Designing a minibinder for phage minor structural protein GP20

The binder covers a long helical surface of GP20, a phage minor structural protein from Lactobacillaceae, where hydrophobic side chains lie among polar and charged ones. Structures and effects here come from computer prediction, and none has been tested experimentally.

Target sequence: MNRDFLKELGLTDEQADKVVAKHGEAIQSVNSKLANAESQVESLNSQVKDRDTQIATLSDQAGNSDEMKKQIEDLQSTIKTNDEQAAQNLLQVKQDNAVQNYLKDAGARDIKAILPFIDPDTIKYDDDKNELTGLSEQVDKIKGDHDYLFQADTEQAKPGINITPKGNPDGAPAAKPDAFAQALGLHTQSK

The starting binder has 64 residues and two helices: SSSSRRRSKPEAYKLMLKINIELNQAKRALRRAAGSDPEEAERAIARIKRLIAEFDRLLAEFQS

Structure prediction before any mutation:
């Protein structure tokens, strides 16, 4: 929050001081909530994994009636379906991010304007190699047919058109989504 | 005649399984909220804590 900007809007020094103080309190509250969430993520992820293990080890002790066994089987099928869907959703997010990054690096002026020209069925994302195939040939063709959708090299020095206002004025705390995801166990790749 | 008010082991296990599904859903919600939506992250954390407490209560019943 810029005090000089507030005074350009016609605020007195006292009014500008009050606005800056209120803004600082709001930022501090958000940062405190994020830090609290981060400090708990590792513990909660471990506790959820413990319950995953307990469910698996108790299954042999649970069965009795045929009706109850059917209900348990239906719930286990739901777990399997949810796990498969979560894995597919994660791969889709990774693929979408890889596509967006590729288009951005290729100089795309507006990624949304280019997406209709791309055939998503021919794109493949290899999660193990973090590699994207099938996109570069399509982008090369789109550049040939619709060069106005892409920046010239000198225009890439002006990427701020796509940057939302004050994307990173706060500093670095938002840079910990990797630690947060790791605490959830979402990319535990221990060998 | 009418003294059976506790869950059987298969009934307790079924509820524990349902809670475990909800735990993993809330864990995924927490991941999505990480670094971007502190109110949603706090709701996911609170939900996970409630579900763990209920799971543990049912586990004690299962083992009794």
């Amino acid at each position: 929050m810029n005090r000089d900007f507030l005074k350009e809007l016609g605020l007195t020094d006292e009014q500008a001081d009050k606005v800056v103080a209120k803004h600082g309190e709001a930022i501090q509250s958000v940062n405190s909530k994020l830090a609290n969430a981060e400090s708990q993520v590792e513990s909660l992820n471990s506790q959820v994994k413990d319950r995953d293990t307990q469910i698996a080890t108790l299954s042999d002790q649970a069965g009795n009636s045929d009706e109850m066994k059917k209900q348990i089987e239906d719930l286990q099928s739901t777990i399997k379906t949810n796990d498969e869907q979560a894995a597919q959703n994660l791969l889709q997010v990774k693929q979408d991010n890889a596509v967006q990054n590729y288009l951005k690096d290729a100089g795309a002026r507006d990624i949304k304007a280019i997406l209709p020209f791309i055939d998503p069925d021919t794109i493949k994302y290899d999660d193990d190699k973090n590699e994207l195939t099938g996109l570069s040939e399509q982008v090369d063709k789109i550049k040939g047919d619709h060069d106005y959708l892409f920046q010239a090299d000198t225009e890439q020095a002006k990427p701020g058109i796509n940057i939302t206002p004050k994307g990173n004025p706060d500093g670095a705390p938002a840079a910990k989504p990797d630690a947060f995801a790791q605490a959830l166990g979402l990319h535990t790749q221990s060998k | 005649s009418s003294s059976s008010r506790r869950r059987s082991k298969p009934e307790a296990y079924k509820l524990m399984l349902k809670i475990n599904i909800e735990l993993n859903q809330a864990k995924r919600a927490l991941r999505r909220a990480a670094g971007s939506d502190p109110e949603e992250a706090e709701r996911a954390i609170a939900r996970i804590k409630r579900l763990i407490a209920e799971f543990d209560r049912l586990l004690a019943e299962f083992q009794s």

Each candidate changes binder residues in the parent, the best design so far, and is compared with it.

What does M16E/K27R do? In the first helix, Met16 grazes target Ile55 and Leu58, while Lys27 hydrogen-bonds to target Asn45 and rests on Val48.

Prediction: The pair is expected to reduce affinity sharply, and no reliable binding arrangement emerges. A charged glutamate may suit hydrophobic neighbors poorly, but either change could be responsible.

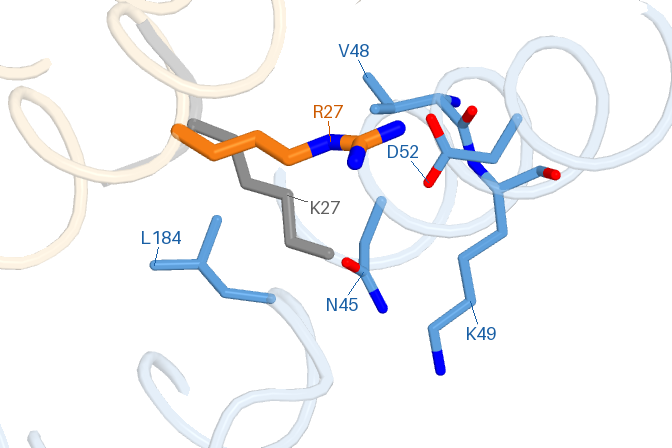
K27R is overlaid on the parent's pose near target Asn45, Val48 and Asp52, with the old side chain gray, the new one orange and target residues blue. Dashes in these pictures mark polar contacts in a single prediction; the description keeps to bonds found in a majority of the models.

How does A33M/L59Y fare? Ala33 has no lasting target contact, and Leu59, in the second helix, brushes target Gln54 and Leu58.

Prediction: This candidate is inferior by the score. Tyr59 packs against both target residues and binder Tyr13 gains target Met68, while Met33 stays uninvolved. These contacts do not explain the loss.

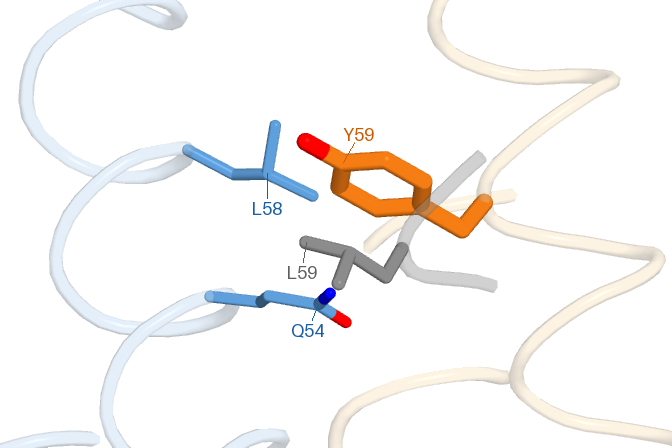
L59Y is shown with target Gln54 and Leu58.

What follows from E11L/L17Y/N24H? Glu11 makes no steady contact, Leu17 lies against target Ile55 and Gln76, and Asn24 hydrogen-bonds to target Asp52.

Prediction: Expected affinity hardly moves, so the parent stays. Tyr17 adds target Ile72, Leu75 and Ile79, His24 keeps the hydrogen bond and adds target Val48, and Leu11 finds no partner. More contact evidently need not mean a better design.

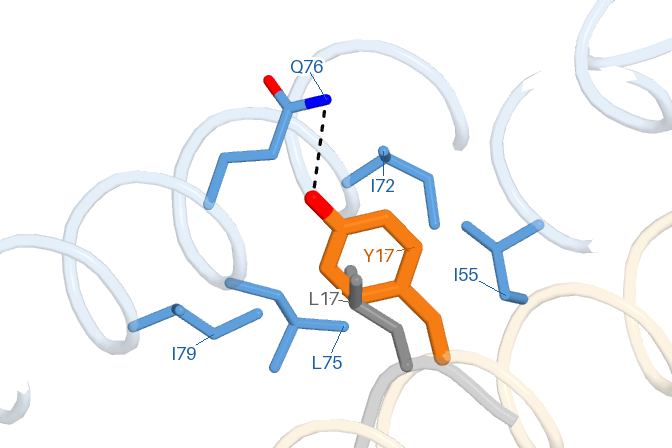
L17Y is shown among target Ile55, Ile72, Leu75, Gln76 and Ile79.

What about Y13E/G35T/S64Q? Tyr13 hydrogen-bonds to the backbone of target Ile55 and packs against Ile55, Leu58, Ser59, Ala62 and Ile72. Gly35 skims target Leu34, and terminal Ser64 has no steady partner.

Prediction: The set is computed to be unfavorable, and its placement on the target is uncertain. Putting a charge into the largely hydrophobic site around position 13 is a plausible cause, though not an isolated one.

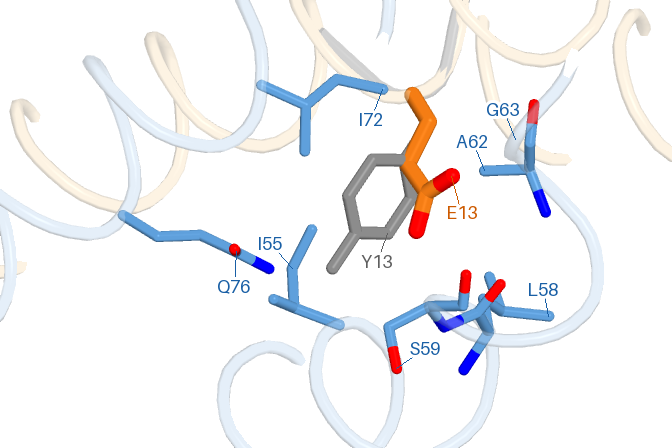
Y13E is overlaid on the parent's pose beside target Ile55, Leu58, Ser59, Ala62 and Ile72.

What happens with the smaller side chains of L17A/I21V? Leu17 contacts target Ile55 and Gln76, and Ile21 contacts target Ile79.

Prediction: The candidate is level with the parent by the score and is not kept. Ala17 only grazes target Ile55, while Val21 still reaches Ile79, suggesting that bulk at 17 is dispensable.

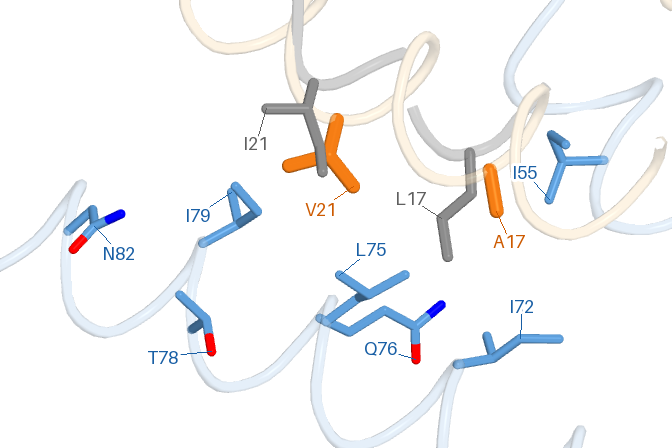
L17A and I21V are shown near target Ile55, Gln76 and Ile79.

How does P10G/L17F compare? Pro10 sits against target Ala62, Asn64 and Met68, and Leu17 against target Ile55 and Gln76.

Prediction: The effect is computed to be neutral, leaving the parent in place. Gly10 keeps just a light touch on target Met68, and Phe17 meets target Ile55 and Leu75. Position 17 appears tolerant of both small and aromatic residues.

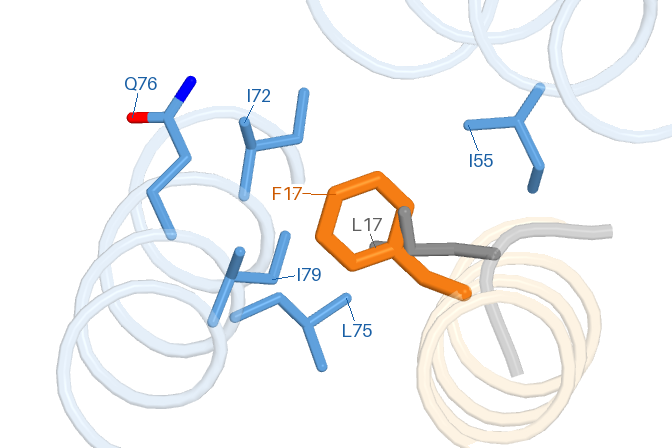
L17F is shown near target Ile55 and Leu75.

What comes of K14M/G35Y? Lys14 hydrogen-bonds to target Gln71 and leans on Leu75. Gly35, at the far end of the first helix, barely reaches target Leu34.

Prediction: Together they are expected to enhance affinity greatly, and this becomes the parent. Met14 packs against target Met68. Tyr35 lies against target Leu90, Val93 and Lys94 and hydrogen-bonds to Asn97, while binder Lys27 gains a salt bridge to target Asp83. The ring probably extends the interface onto a new patch, although Met14 may share the credit.

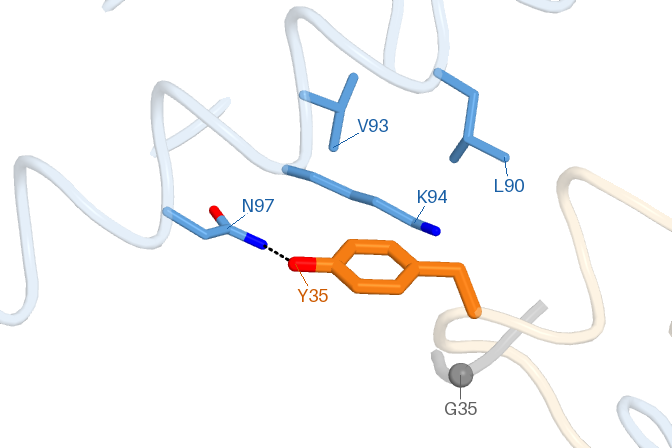
G35Y is shown with target Leu90, Val93, Lys94 and Asn97, the old binder overlaid on the new pose.

Where does P10A/K27R/A33S lead? Pro10 now grazes target Ala62, and Ala33 grazes target Leu34. Lys27 packs against target Asn45 and Val48 and pairs with Asp83.

Prediction: A reduction in affinity is expected. Ala10 gains a backbone hydrogen bond to target Ala62, but Ser33 has no steady contact, Arg27 lacks the salt bridge, and binder Tyr35 loses target Leu90. Arginine may fit position 27 poorly despite preserving the charge.

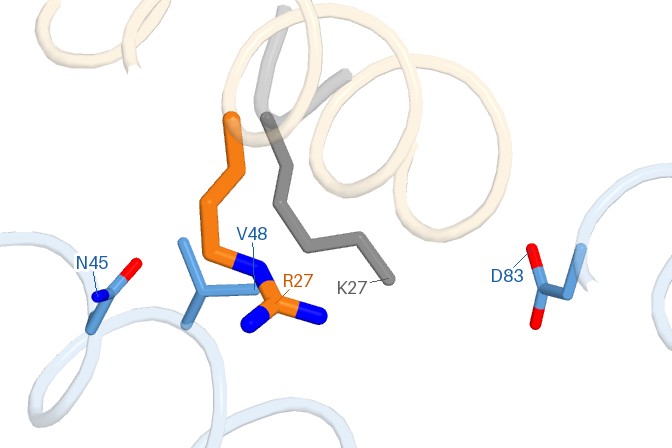
K27R is shown with target Asn45, Val48 and Asp83.

What is the effect of Y35K/I52F/F55Y? Tyr35 engages target Leu90, Val93, Lys94 and Asn97. In the second helix, Ile52 touches target Gln47, and Phe55 touches target Arg51, Gln54 and Ile55.

Prediction: By the score, the result is inferior. Phe52 spreads across target Leu44, Gln47, Val48 and Arg51, and Tyr55 hydrogen-bonds to target Gln54, but Lys35 merely brushes target Leu34 and Glu38. Leaving the Leu90 patch may outweigh those gains.

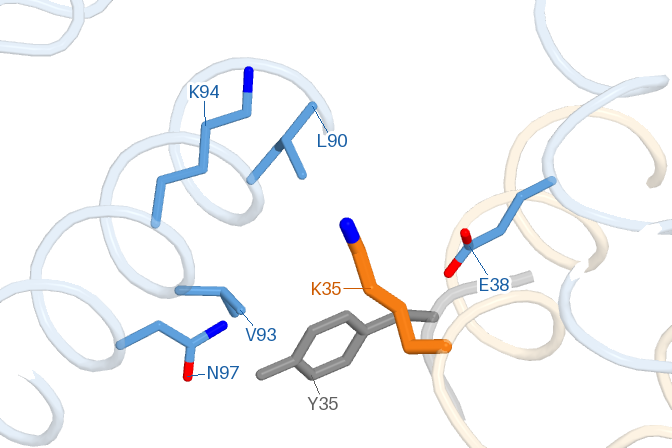
Y35K is shown with target Glu38, Leu90, Val93, Lys94 and Asn97.

How does R28L/I52Y/L59M turn out? Arg28 forms a salt bridge with target Asp83 and packs against Asn82 and Ala86. Ile52 meets target Gln47, and Leu59 skims target Gln54 and Leu58.

Prediction: The combination is computed to be strongly unfavorable, with no dependable model of the complex. Leucine cannot form the salt bridge, which may matter, but the other changes could also contribute.

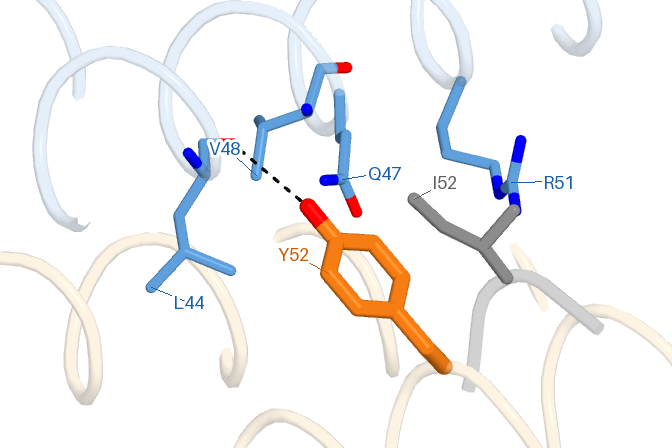
I52Y is shown with target Leu44, Gln47, Val48 and Arg51.

What does Y13V/N24H/K27M bring? Tyr13 spans target Ile55, Leu58, Ser59, Ala62 and Ile72, with its hydrogen bond to the Ile55 backbone. Asn24 bonds to target Asp52 and touches Ile79. Lys27 contacts target Asn45, Val48 and Asp83.

Prediction: This candidate is superior by the score and becomes the parent. Val13 keeps target Leu58 and Ser59, His24 hydrogen-bonds to both target Asp52 and Asp83, and Met27 packs against target Leu44, Asn45 and Val48. Histidine may make up for the lost salt bridge while methionine covers hydrophobic surface. N24H appeared earlier in a neutral candidate, so its value may depend on context.

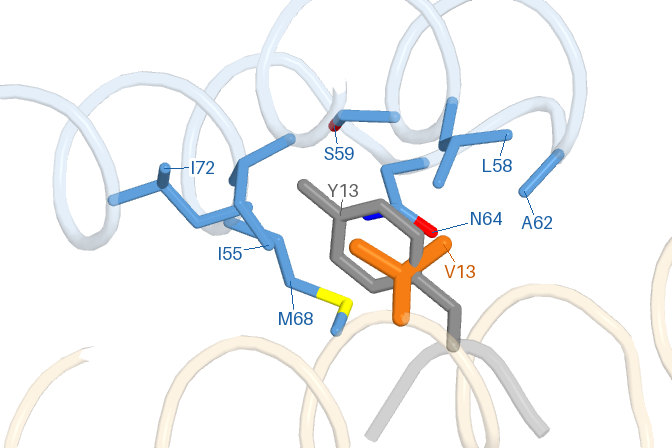
Y13V is shown near target Ile55, Leu58, Ser59, Ala62 and Ile72.

And I52D/F62T? Ile52 rests on target Gln47, and Phe62 on target Leu58, Gln61 and Ala62.

Prediction: Affinity is expected to stay about the same, and the parent is retained. Asp52 of the binder forms a salt bridge with target Arg51, while Thr62 only grazes target Leu58. The effects may cancel, or both may be small.

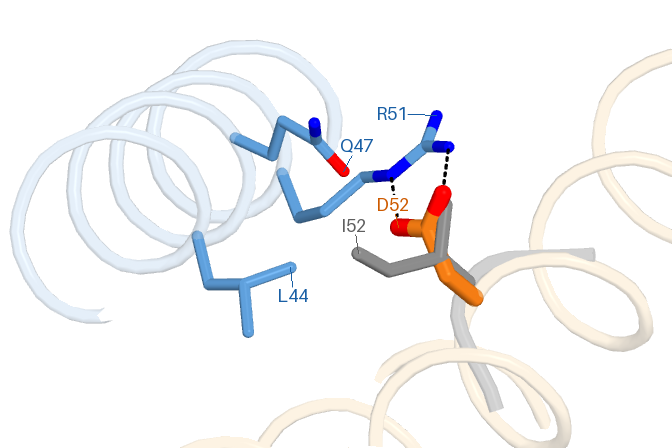
I52D is shown with target Leu44, Gln47 and Arg51.

What results from L23T/E42Y? Leu23 packs against target Val48, and Glu42, in the second helix, has no lasting contact.

Prediction: The score does not separate this candidate from the parent, which stays. Thr23 still meets target Val48, and Tyr42 packs against and hydrogen-bonds to target Lys33 and Asn36. Such contacts at the interface's edge may be worth little.

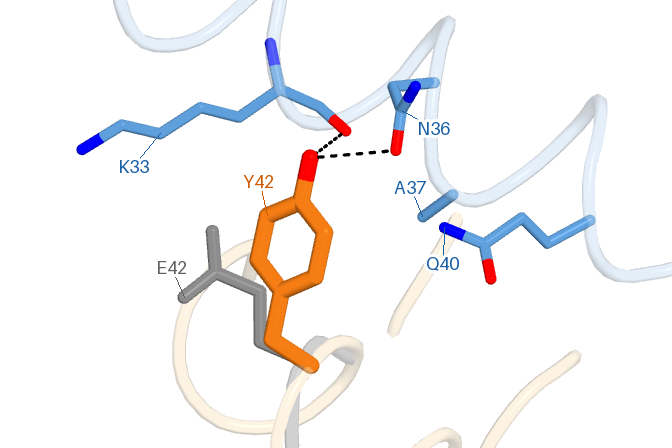
E42Y is shown with target Lys33, Asn36, Ala37 and Gln40.

How does V13Y/N20A/Y35H perform? Val13 touches target Leu58 and Ser59, and Asn20 hydrogen-bonds to target Asp52. Tyr35 packs against target Leu90 and Lys94 and bonds to Asn97.

Prediction: These changes are expected to reduce affinity. Tyr13 recovers its former contacts, but Ala20 and His35 lose the hydrogen bonds and only brush the target. Either loss could account for the decline.

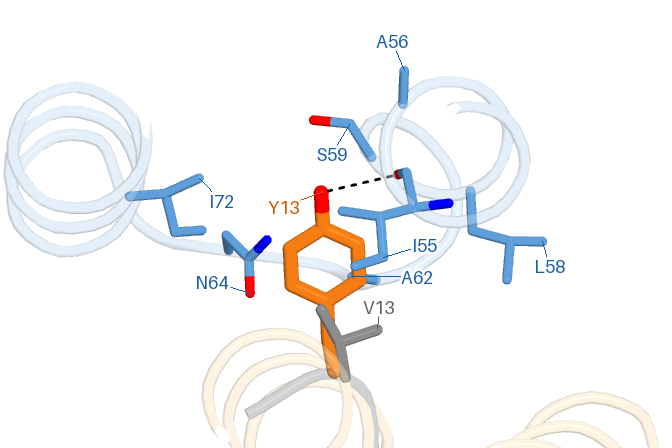
V13Y is shown among target Ile55, Leu58, Ser59, Ala62 and Ile72.

What does L30F/E40K/E42F do? Leu30 lies against target Val41, and neither glutamate contacts the target steadily.

Prediction: The computed effect is unfavorable. Phe30 keeps target Val41, Lys40 has no partner, and Phe42 skims target Ala37. Binder Met27 loses target Val48, and binder Ile45 loses target Gln40 and Leu44, so the added bulk may disturb neighboring packing.

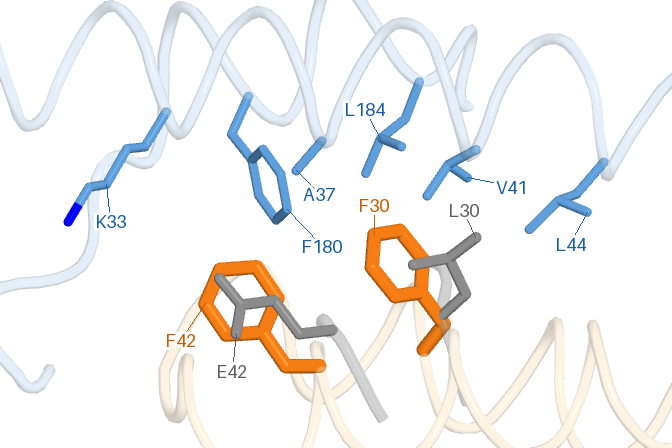
L30F and E42F are shown near target Ala37, Val41 and Leu44.

The best design overall carries Y13V/K14M/N24H/K27M/G35Y. It is far superior to the start by the score, and its interface is confidently predicted.

Final sequence: SSSSRRRSKPEAVMLMLKINIELHQAMRALRRAAYSDPEEAERAIARIKRLIAEFDRLLAEFQS

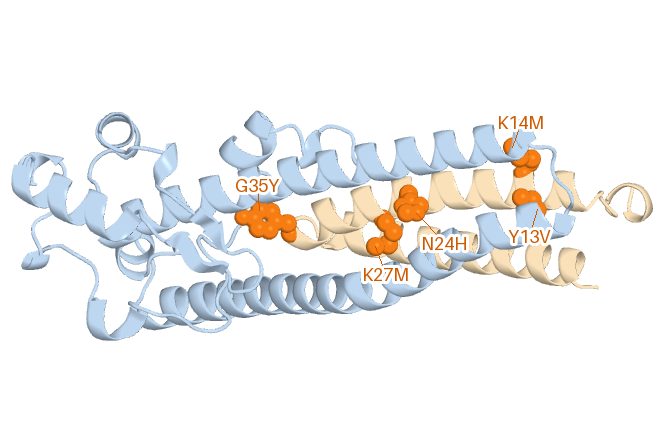
The whole final complex shows the target in pale blue, the binder in pale orange and side chains that differ from the start as orange spheres.

What does this target want from a binder? The predictions favor tyrosine at binder position 35, reaching target Leu90, Lys94 and Asn97, and hydrophobic residues at 13, 14 and 27, facing target Leu58, Met68 and Val48 respectively. They also favor polar partners for target Asp52 and Asp83, supplied by binder Asn20, His24 and Arg28. The second helix retains binder Ile45 and Ile48 against target Leu44, Phe55 against target Ile55, and Asp56 paired with target Arg51, while position 17 appears permissive.

Because changes came in groups, individual credit remains an inference. On that basis, the predictions argue against glutamate at 13 or 16, arginine at 27, removing Asn20, Arg28 or Tyr35, and adding bulk merely to gain contacts.